Engineer: The target is a DUF192 domain-containing protein from a Pseudomonadota bacterium: MSVGALRLLTGILIAGYSGGAVSAQDALTVVRRDGVAIYYQIELVDDPGSRTRGLMWRESLPRRTGMYFDFGRPQRVRMWMRNTLIPLDMLFVSEPGVLVDIKRNTSPGSLRLVGPSQAVRYVLEINGGEASEFDFTIGDRFILSQRRDPVHAK

The starting nanobody, numbered sequentially along its chain, is: QVQLQESGGGLVQAGGSLRLSCATSTHTSSLPAAAWFRQAPGKEREFVAVLVRESGDTDYANSVKNRFTISRDNAKNTVYLQMNSLKPEDTAVYYCAAARDGYAHVITEEYYNWGQGTQVTVSS

Modelled complex:
């Protein structure tokens, strides 16, 4: 009934295997108006505590990764770069999943509020410059694929 | 928990002015952000103004820009909303709000503690 001791030790020895974050990360597909799909691995933040932290104190992000904020409903969103060490592109997404505004290459540490004039439900934060590199434009579609709980824990 | 108490509401004729006050239970210099929201009967609560402590930045709803001013007096632990050129559509219950501890990256409705509200009625 219990193979847990050896599996736990084996699991510990392989603890760095893909990185523990793989089971907690979600995929976001950005489908451009021309039909090209760009894939992101994202941290989904959907509660006030995690949204408060954001990407603060991160010294780097891997290419095609980011943080996807879900505010639960459309609302007025303002963000800043307090304690944020890298430039970001901020992509503002409506409840249907449509890109409605982009704030490019935000300045690390800036305390200016940024945000769109209209209510949004989601924000994607990625490395500054990636929105231009992948040619994201207003109207692009954002499709989230969530992973909730890994089943292999037993 | 920060406690908030609004005052200064009342009845005013269109074109008039009011100043709302919000007394806070903690030092206003320690609040990451302070805001005002309002709710007219049968409508959803809407954003009015925000003041961010570290930057001093303010932001306003488009419907109140250039008419309303948010400010604070740290010596009195008080946040203000100066409302000028009032219109009947400004009639609402006005709520003071203070950002929770740890507020840093995002300014949205869910990150605030709320007062009980004060009624503003603008007659034509």
């Amino acid at each position: 009934m219990s193979v847990g001791a050896l599996r736990l030790l084996t699991g510990i020895l392989i603890a760095g295997y893909s990185g523990g974050a793989v089971s907690a990360q979600d995929a976001l597909t950005v489908v451009r108006r021309d039909g090209v799909a760009i894939y992101y691995q994202i941290e989904l933040v959907d509660d006030p505590g995690s949204r408060t932290r954001g990407l603060m104190w991160r010294e780097s992000l891997p290419r095609r990764t980011g943080m996807y904020f879900d505010f639960g409903r459309p609302q007025r969103v303002r963000m800043w770069m307090r304690n944020t060490l890298i430039p970001l592109d901020m992509l503002f997404v409506s409840e249907p999943g449509v890109l409605v505004d982009i704030k490019r290459n935000t300045s690390p540490g800036s305390l200016r509020l940024v945000g769109p004039s209209q209510a949004v439900r989601y924000v994607l934060e990625i490395n500054g410059g990636e929105a231009s590199e992948f040619d994201f434009t207003i109207g692009d579609r954002f499709i989230l694929s969530q992973r909730r709980d890994p089943v292999h824990a037993k | 928990q920060v406690q908030l108490q609004e005052s200064g509401g009342g009845l005013v004729q269109a074109g008039g002015s009011l100043r709302l006050s919000c007394a806070t239970s903690t030092h206003t210099s320690s609040l990451p952000a302070a805001a005002w929201f309002r709710q007219a009967p049968g409508k959803e609560r809407e954003f009015v103004a925000v003041l961010v402590r570290e930057s001093g930045d303010t932001d306003y709803a488009n419907s109140v820009k250039n008419r309303f001013t948010i400010s604070r007096d740290n010596a009195k632990n008080t946040v203000y909303l100066q409302m000028n050129s009032l219109k009947p559509e400004d009639t609402a219950v006005y709520y003071c709000a203070a950002a929770r501890d740890g507020y840093a990256h995002v300014i949205t409705e869910e990150y605030y503690n709320w007062g009980q509200g004060t009624q503003v009625t603008v007659s034509s």

Analyst: Every structure and outcome here is computed, with no affinity measured.

Engineer: The first mutant is Glu54Arg/His105Gly/Val106Thr/Glu110Asp. What do the original residues touch?

Analyst: Glu54 and Glu110 form salt bridges with target Arg82 and Arg51, respectively. His105 hydrogen-bonds to the target's Thr52, Trp80 and Glu125, and Val106 rests against its Arg51, Phe71 and Met79. The mutant ranks far lower, with no reliable pose. Putting arginine near target Arg82 and deleting the histidine side chain could both hurt, but their effects cannot be separated.

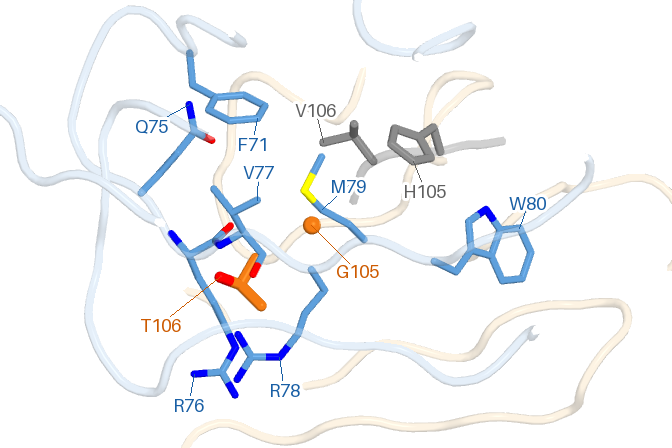
His105Gly/Val106Thr overlaid on the earlier pose near target Phe71 and Trp80, with old side chains gray, new ones orange and target residues blue. Only one of the repeated predictions is pictured each time, with dashes for its possible hydrogen bonds; the description keeps to bonds found in a majority of the models.

Engineer: What about Tyr103Thr/Glu110Asp, again on the starting design?

Analyst: Tyr103 only grazes target Thr52 and Arg82, while Glu110 pairs with target Arg51. The ranking is essentially unchanged. Thr103 stays peripheral, and Asp110 bridges target Arg51 and Arg73, so the shorter acid appears adequate. The start remains the incumbent.

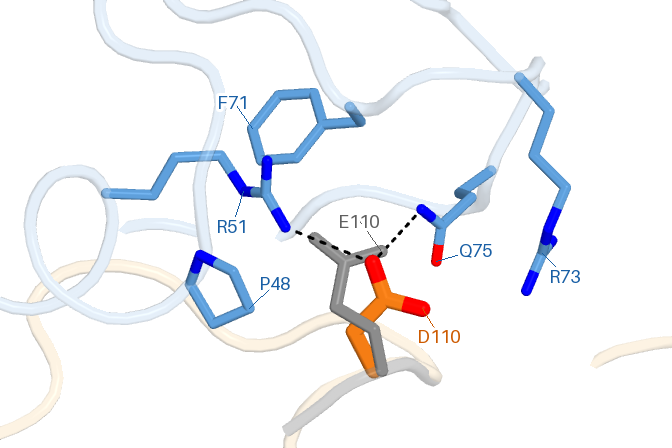
Glu110Asp beside target Arg51 and Arg73.

Engineer: How does Ala99Arg/Ala104Val/His105Leu fare?

Analyst: In CDR3, Ala99 has no stable contact, Ala104 touches target Met56 and Trp80, and His105 makes the hydrogen bonds described earlier. This mutant ranks higher and becomes the incumbent. The pose shifts: Val104 lies against target Phe71 and Met79, while Leu105 meets target Trp80 and Leu113 and pairs backbones with target Arg78. Arg99 finds no steady partner. A better hydrophobic fit is plausible, though no single substitution can take the credit.

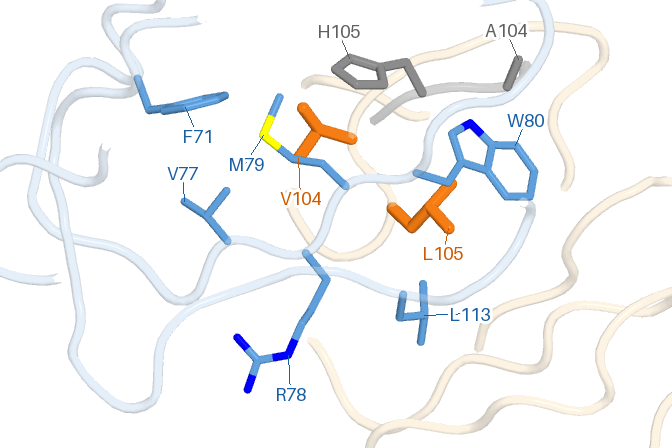
His105Leu/Ala104Val near target Phe71, Met79, Trp80 and Leu113, with the old binder overlaid on the new pose.

Engineer: And Ser55Pro/Asp101Asn/Gly102Val/Glu109Asp?

Analyst: Ser55 hydrogen-bonds to the backbone of target Leu111, and Asp101 skims target Thr52 and Arg82. Gly102 bonds through its backbone to target Trp80, and Glu109 pairs with target Arg73. The calculation strongly disfavors the combination and yields no trustworthy pose. Proline removes a hydroxyl and valine restricts a flexible backbone, either of which might matter.

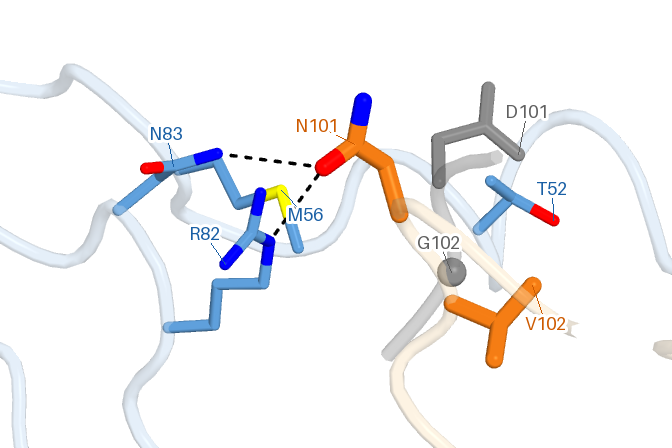
Gly102Val/Asp101Asn near target Thr52, Met56 and Arg82.

Engineer: What does Asp101Leu do alone?

Analyst: Asp101 sits at the fringe, close to target Thr52 and Arg82. The substitution is predicted to weaken binding. Leucine brushes the same residues, so direct contacts explain little. An acid may help through longer-range attraction to the arginine.

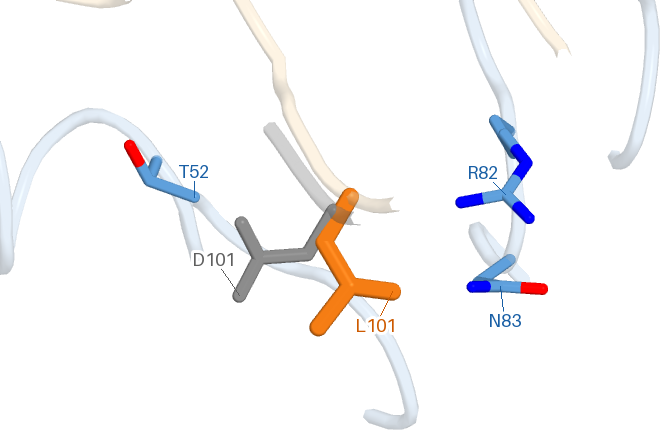
Asp101Leu beside target Thr52, Arg82 and Asn83.

Engineer: Take Ala33Glu/Ser55Leu/Val104Ile.

Analyst: Ala33 in CDR1 touches target Trp80, Ser55 bonds to the target's Leu111 backbone, and Val104 contacts its Phe71 and Met79. The mutant falls far below the incumbent, without a dependable pose. Every side chain grows, so crowding is possible, as is a cost from losing the serine hydroxyl.

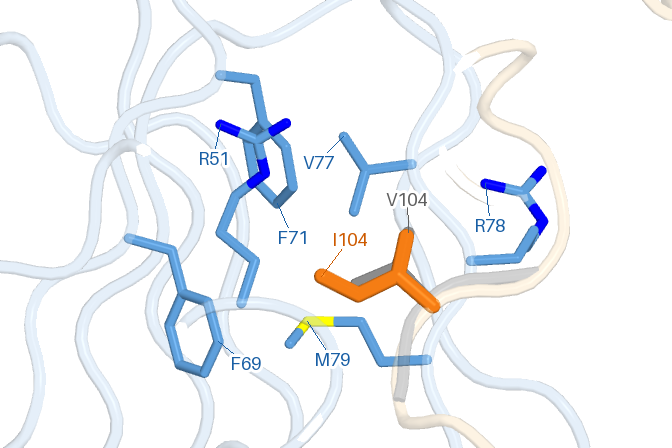
Val104Ile near target Phe69, Phe71 and Met79.

Engineer: What happens with Tyr103Thr/Val106Thr?

Analyst: In the current pose, Tyr103 lies against target Gly54, Met56, Phe69 and Met79 and bonds to target Glu125. Val106 runs along target Arg76, Val77 and Arg78. The pair is strongly favored by the calculation and is carried forward. Thr103 bonds to the target's Arg51 backbone and pairs its own backbone with target Thr52 and Trp80. Thr106 bonds to the backbone at target Arg76 and Arg78. Small hydroxyl-bearing side chains probably suit this exposed main chain. Each appeared earlier in a mutant that brought no gain, so context seems to matter.

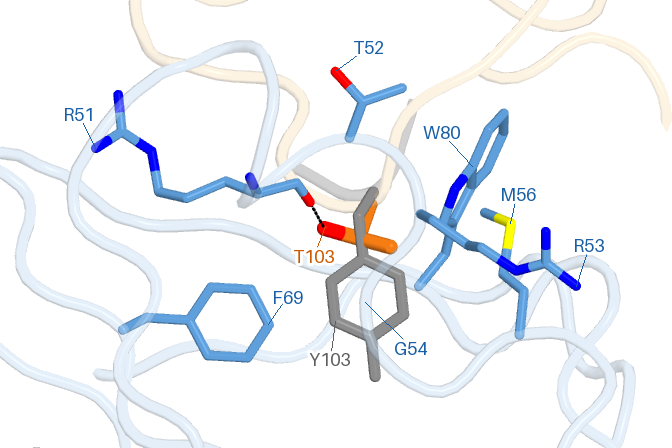
Tyr103Thr among target Arg51, Thr52, Met56 and Trp80.

Engineer: How about Tyr112Lys?

Analyst: The binder's Tyr112 makes only glancing contact with target Pro48, Gly49 and Thr52. Lysine is predicted to strengthen binding, giving a new incumbent. It has no persistent target contact, and the binder loses Thr103's backbone pairing with target Thr52 and Leu105's contact with target Met79. The contacts do not account for the gain.

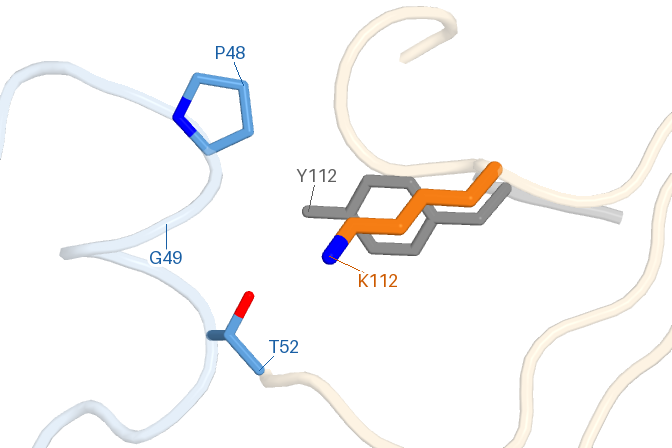
Tyr112Lys near target Pro48, Gly49 and Thr52.

Engineer: Where does Ala33Glu/Ser55Thr/Thr103Val land?

Analyst: Ala33 rests on target Trp80 and Ser55 bonds to the backbone of target Leu111. Thr103 bonds to the target's Arg51 backbone and touches its Met56 and Trp80. The mutant ranks lower. Glu33 gains a salt bridge to target Arg82 and Val103 packs more widely, but the hydrogen bonds to target Leu111 and Arg51 disappear, along with Asp57's to target Leu113. Those losses may outweigh the additions.

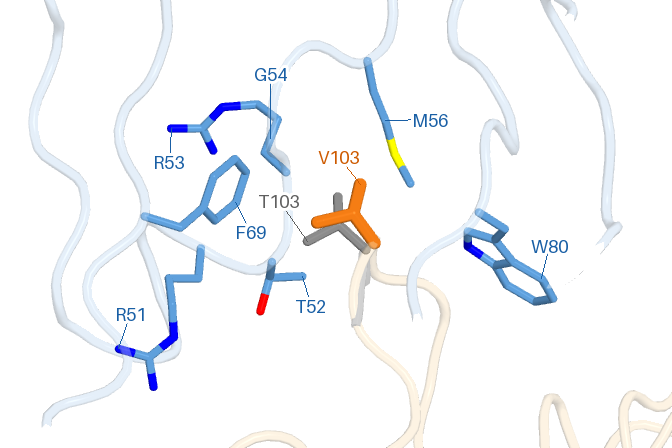
Thr103Val beside target Arg51, Thr52, Met56 and Phe69.

Engineer: Consider Pro32Ala/Val52Ala/Glu110Asp.

Analyst: Pro32 contacts target Trp80 and Arg82, Val52 contacts target Trp80 and Leu113, and Glu110 meets target Pro48 and Arg51. The calculation sees little difference, so the incumbent stays. The smaller residues keep most of these partners, including the Arg51 salt bridge. Elsewhere, Asp101 pairs with target Arg82, but the binder's Arg53 also comes near that like charge.

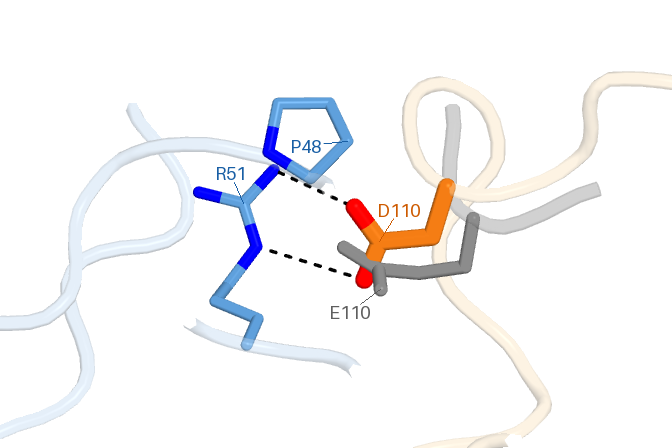
Glu110Asp beside target Pro48 and Arg51.

Engineer: And just Pro32Ala/Glu110Asp?

Analyst: Pro32 again starts against target Trp80 and Arg82, and Glu110 against target Pro48 and Arg51. This too ranks about level and is not adopted. Ala32 retains the tryptophan contact and Asp110 the salt bridge. Comparison with the previous mutant suggests that binder position 52 accepts valine or alanine.

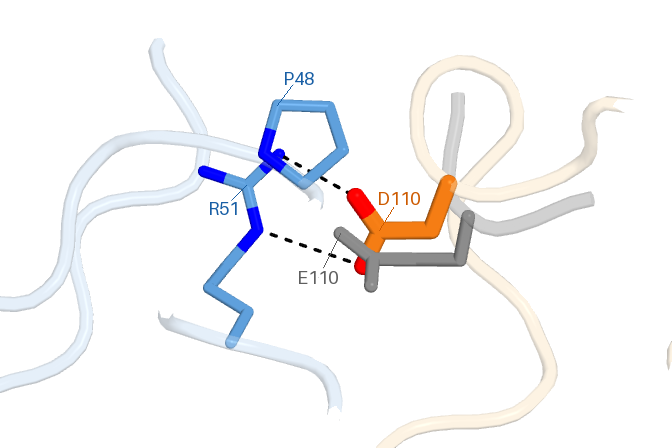
Glu110Asp with target Pro48 and Arg51.

Engineer: What of Pro32Ala/Val52Ala/Arg53Ile/Glu110Asp?

Analyst: Pro32 and Val52 flank target Trp80, Glu110 pairs with target Arg51, and the binder's Arg53 in CDR2 has no regular partner. The calculation favors this mutant, and all four substitutions are kept. Ala32, Ala52 and Asp110 hold their main contacts, while Ile53 makes no lasting one. Since the other three together were neutral, Arg53Ile makes the difference in this background, perhaps by removing repulsion from target Arg82.

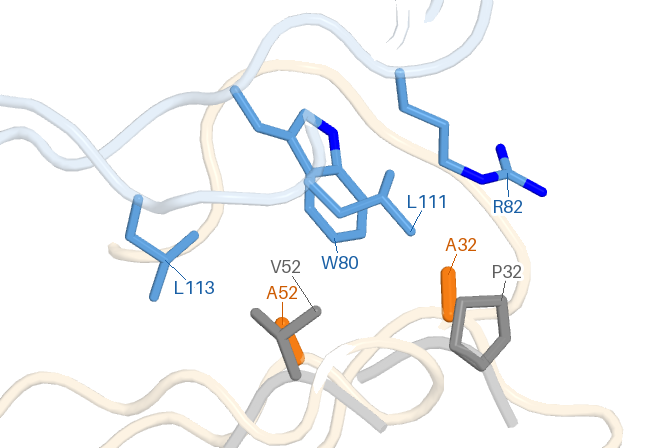
Val52Ala/Pro32Ala near target Trp80, Arg82 and Leu113.

Engineer: What follows from Val104Ala?

Analyst: Val104 sits against target Phe69, Phe71 and Met79. Predicted binding hardly moves, and valine stays. Alanine gives up Phe69 but still reaches the other two, so a small nonpolar side chain seems sufficient.

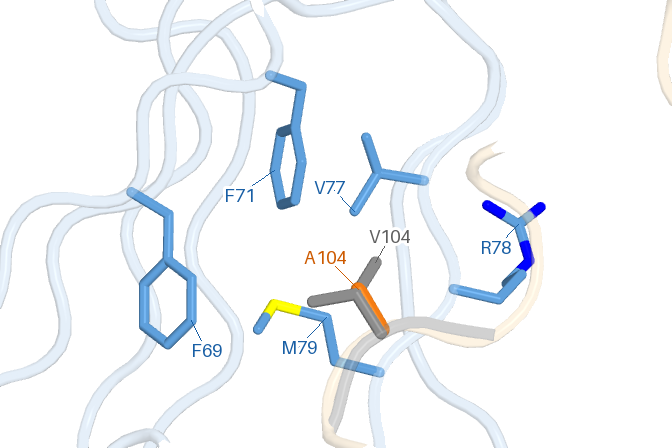
Val104Ala against target Phe69, Phe71 and Met79.

Engineer: How does Arg100Lys/Gly102Arg compare?

Analyst: Arg100 scarcely reaches target Arg82, and Gly102 has its backbone bond to target Trp80. The pair is disfavored by the calculation. Lys100 remains marginal, while Arg102 keeps the backbone bond and adds hydrogen bonds to target Pro48 and Thr52. However, Arg99 loses its bond to target Thr52, and Leu105 its contact with target Leu113. Extra bulk at 102 may disturb the loop, though this mutant does not isolate it.

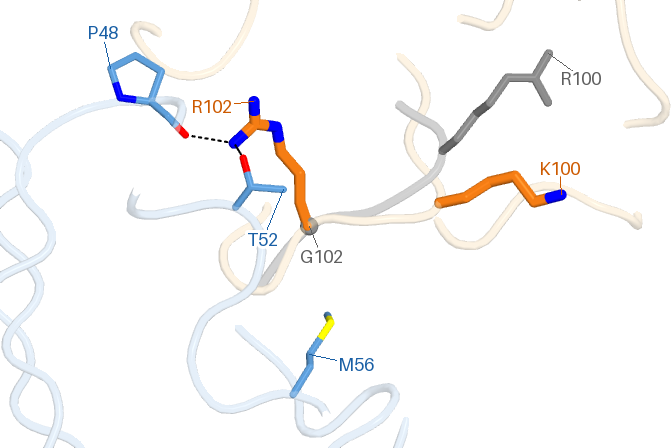
Gly102Arg/Arg100Lys near target Pro48, Thr52 and Met56.

Engineer: Try Asp59Glu/Asp101Arg/Thr106Ile/Asp110Asn.

Analyst: Asp59 bridges target Arg76 and Arg78, and Thr106 bonds to their backbone. Asp101 touches target Thr52, and Asp110 pairs with target Arg51. The mutant ranks far lower, and no credible pose emerges. It makes the binder more positive opposite an arginine-rich surface and removes the threonine hydroxyl, so there are several possible causes.

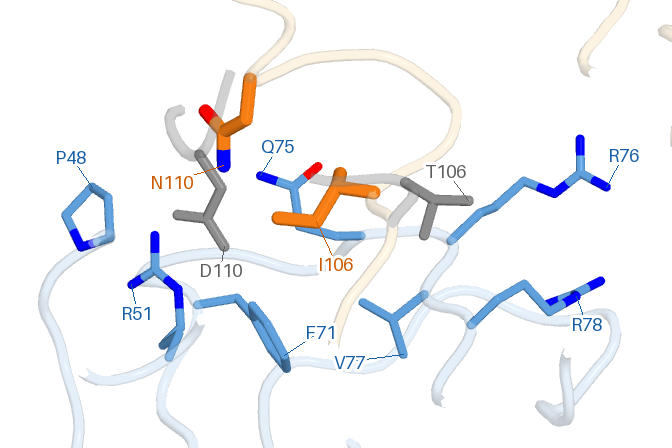
Thr106Ile/Asp110Asn near target Arg51, Arg76 and Arg78.

Engineer: What about Arg99Pro/Thr103Tyr/Ile107Asp?

Analyst: Arg99 bonds to target Thr52, and Thr103 to the target backbone at Thr52, Arg53 and Trp80. Ile107 lies against target Phe71 and Gln75. A large weakening of binding is predicted. Pro99 loses contact, and Tyr103 trades the backbone bonds for broad packing and a bond to target Glu125. Asp107 leaves Phe71 for a salt bridge with target Arg51, while the binder's Glu44 and Glu109 both release target Arg73. The new contacts apparently cannot replace the old arrangement.

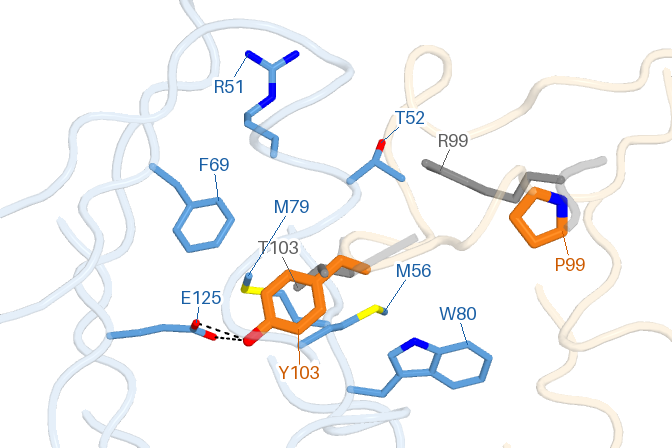
Thr103Tyr/Arg99Pro near target Thr52, Met56, Phe69 and Glu125.

Engineer: How is Asp57Leu judged?

Analyst: Asp57 in CDR2 touches target Leu113 and bonds to its backbone. The mutant roughly ties with the incumbent, which stands. Leu57 leans on target Arg112 instead, Ser55 loses its bond to target Leu111, and Asp101 gains a salt bridge to target Arg82. These changes may offset each other, and the CDR2 hydrogen bonds look replaceable.

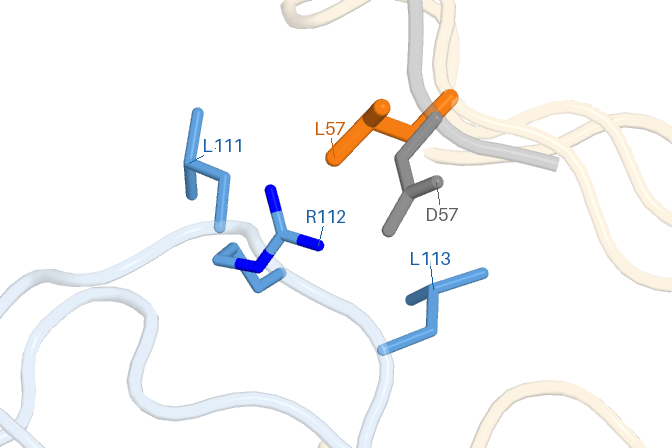
Asp57Leu beside target Leu111, Arg112 and Leu113.

Engineer: And Gly102Trp?

Analyst: Gly102 contacts target Trp80 through a backbone hydrogen bond. Tryptophan ranks far lower. It keeps that bond and adds packing on target Thr52, so lost contacts are not the explanation. Valine and arginine here also appeared in lower-ranked mutants, suggesting that the loop needs glycine's small size or backbone freedom.

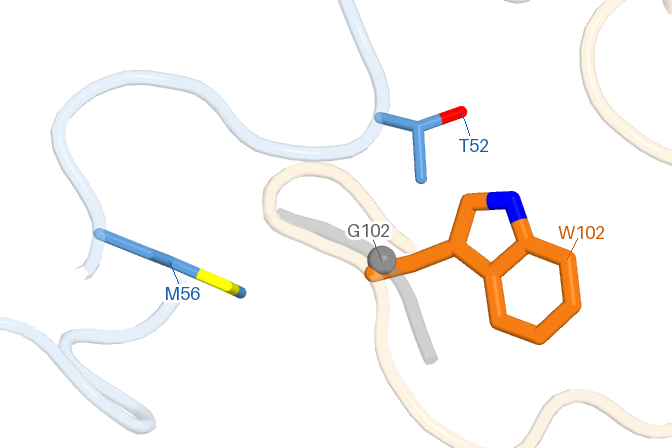
Gly102Trp near target Thr52 and Met56.

Engineer: Which design is best overall?

Analyst: The one carrying Pro32Ala/Val52Ala/Arg53Ile/Ala99Arg/Tyr103Thr/Ala104Val/His105Leu/Val106Thr/Glu110Asp/Tyr112Lys ranks far above the start, with a confidently predicted interface. Its sequence is: QVQLQESGGGLVQAGGSLRLSCATSTHTSSLAAAAWFRQAPGKEREFVAVLAIESGDTDYANSVKNRFTISRDNAKNTVYLQMNSLKPEDTAVYYCAARRDGTVLTITEDYKNWGQGTQVTVSS

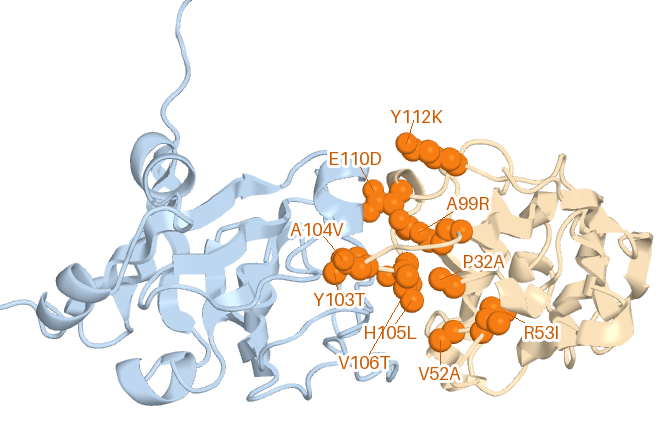
The whole final complex, with the target pale blue, the binder pale orange and side chains that differ from the start as orange spheres.

Engineer: What does this target want from a binder?

Analyst: The predictions favor a CDR3 that hydrogen-bonds to the target's main chain, around Thr52 and from Arg76 to Trp80. On the binder, that means glycine at 102 and threonines at 103 and 106. Nonpolar residues complete the fit: valine or alanine at 104 against target Phe71 and Met79, leucine at 105 against target Trp80 and Leu113, and isoleucine at 107 against target Phe71. Alanines at 32 and 52 suffice beside the tryptophan.

Around this core, the favored design places acids opposite the target's arginines: Asp59 with Arg76 and Arg78, Glu44 and Glu109 with Arg73, and Asp110, where glutamate also serves, with Arg51. Away from direct contact, the calculation prefers isoleucine to arginine at binder position 53, and lysine to tyrosine at 112.

The predictions argue against bulk at 102, against replacing Asp101 with a hydrophobic residue and, less directly, against giving up the threonine hydroxyls. An added salt bridge or wider packing does not by itself earn a higher rank.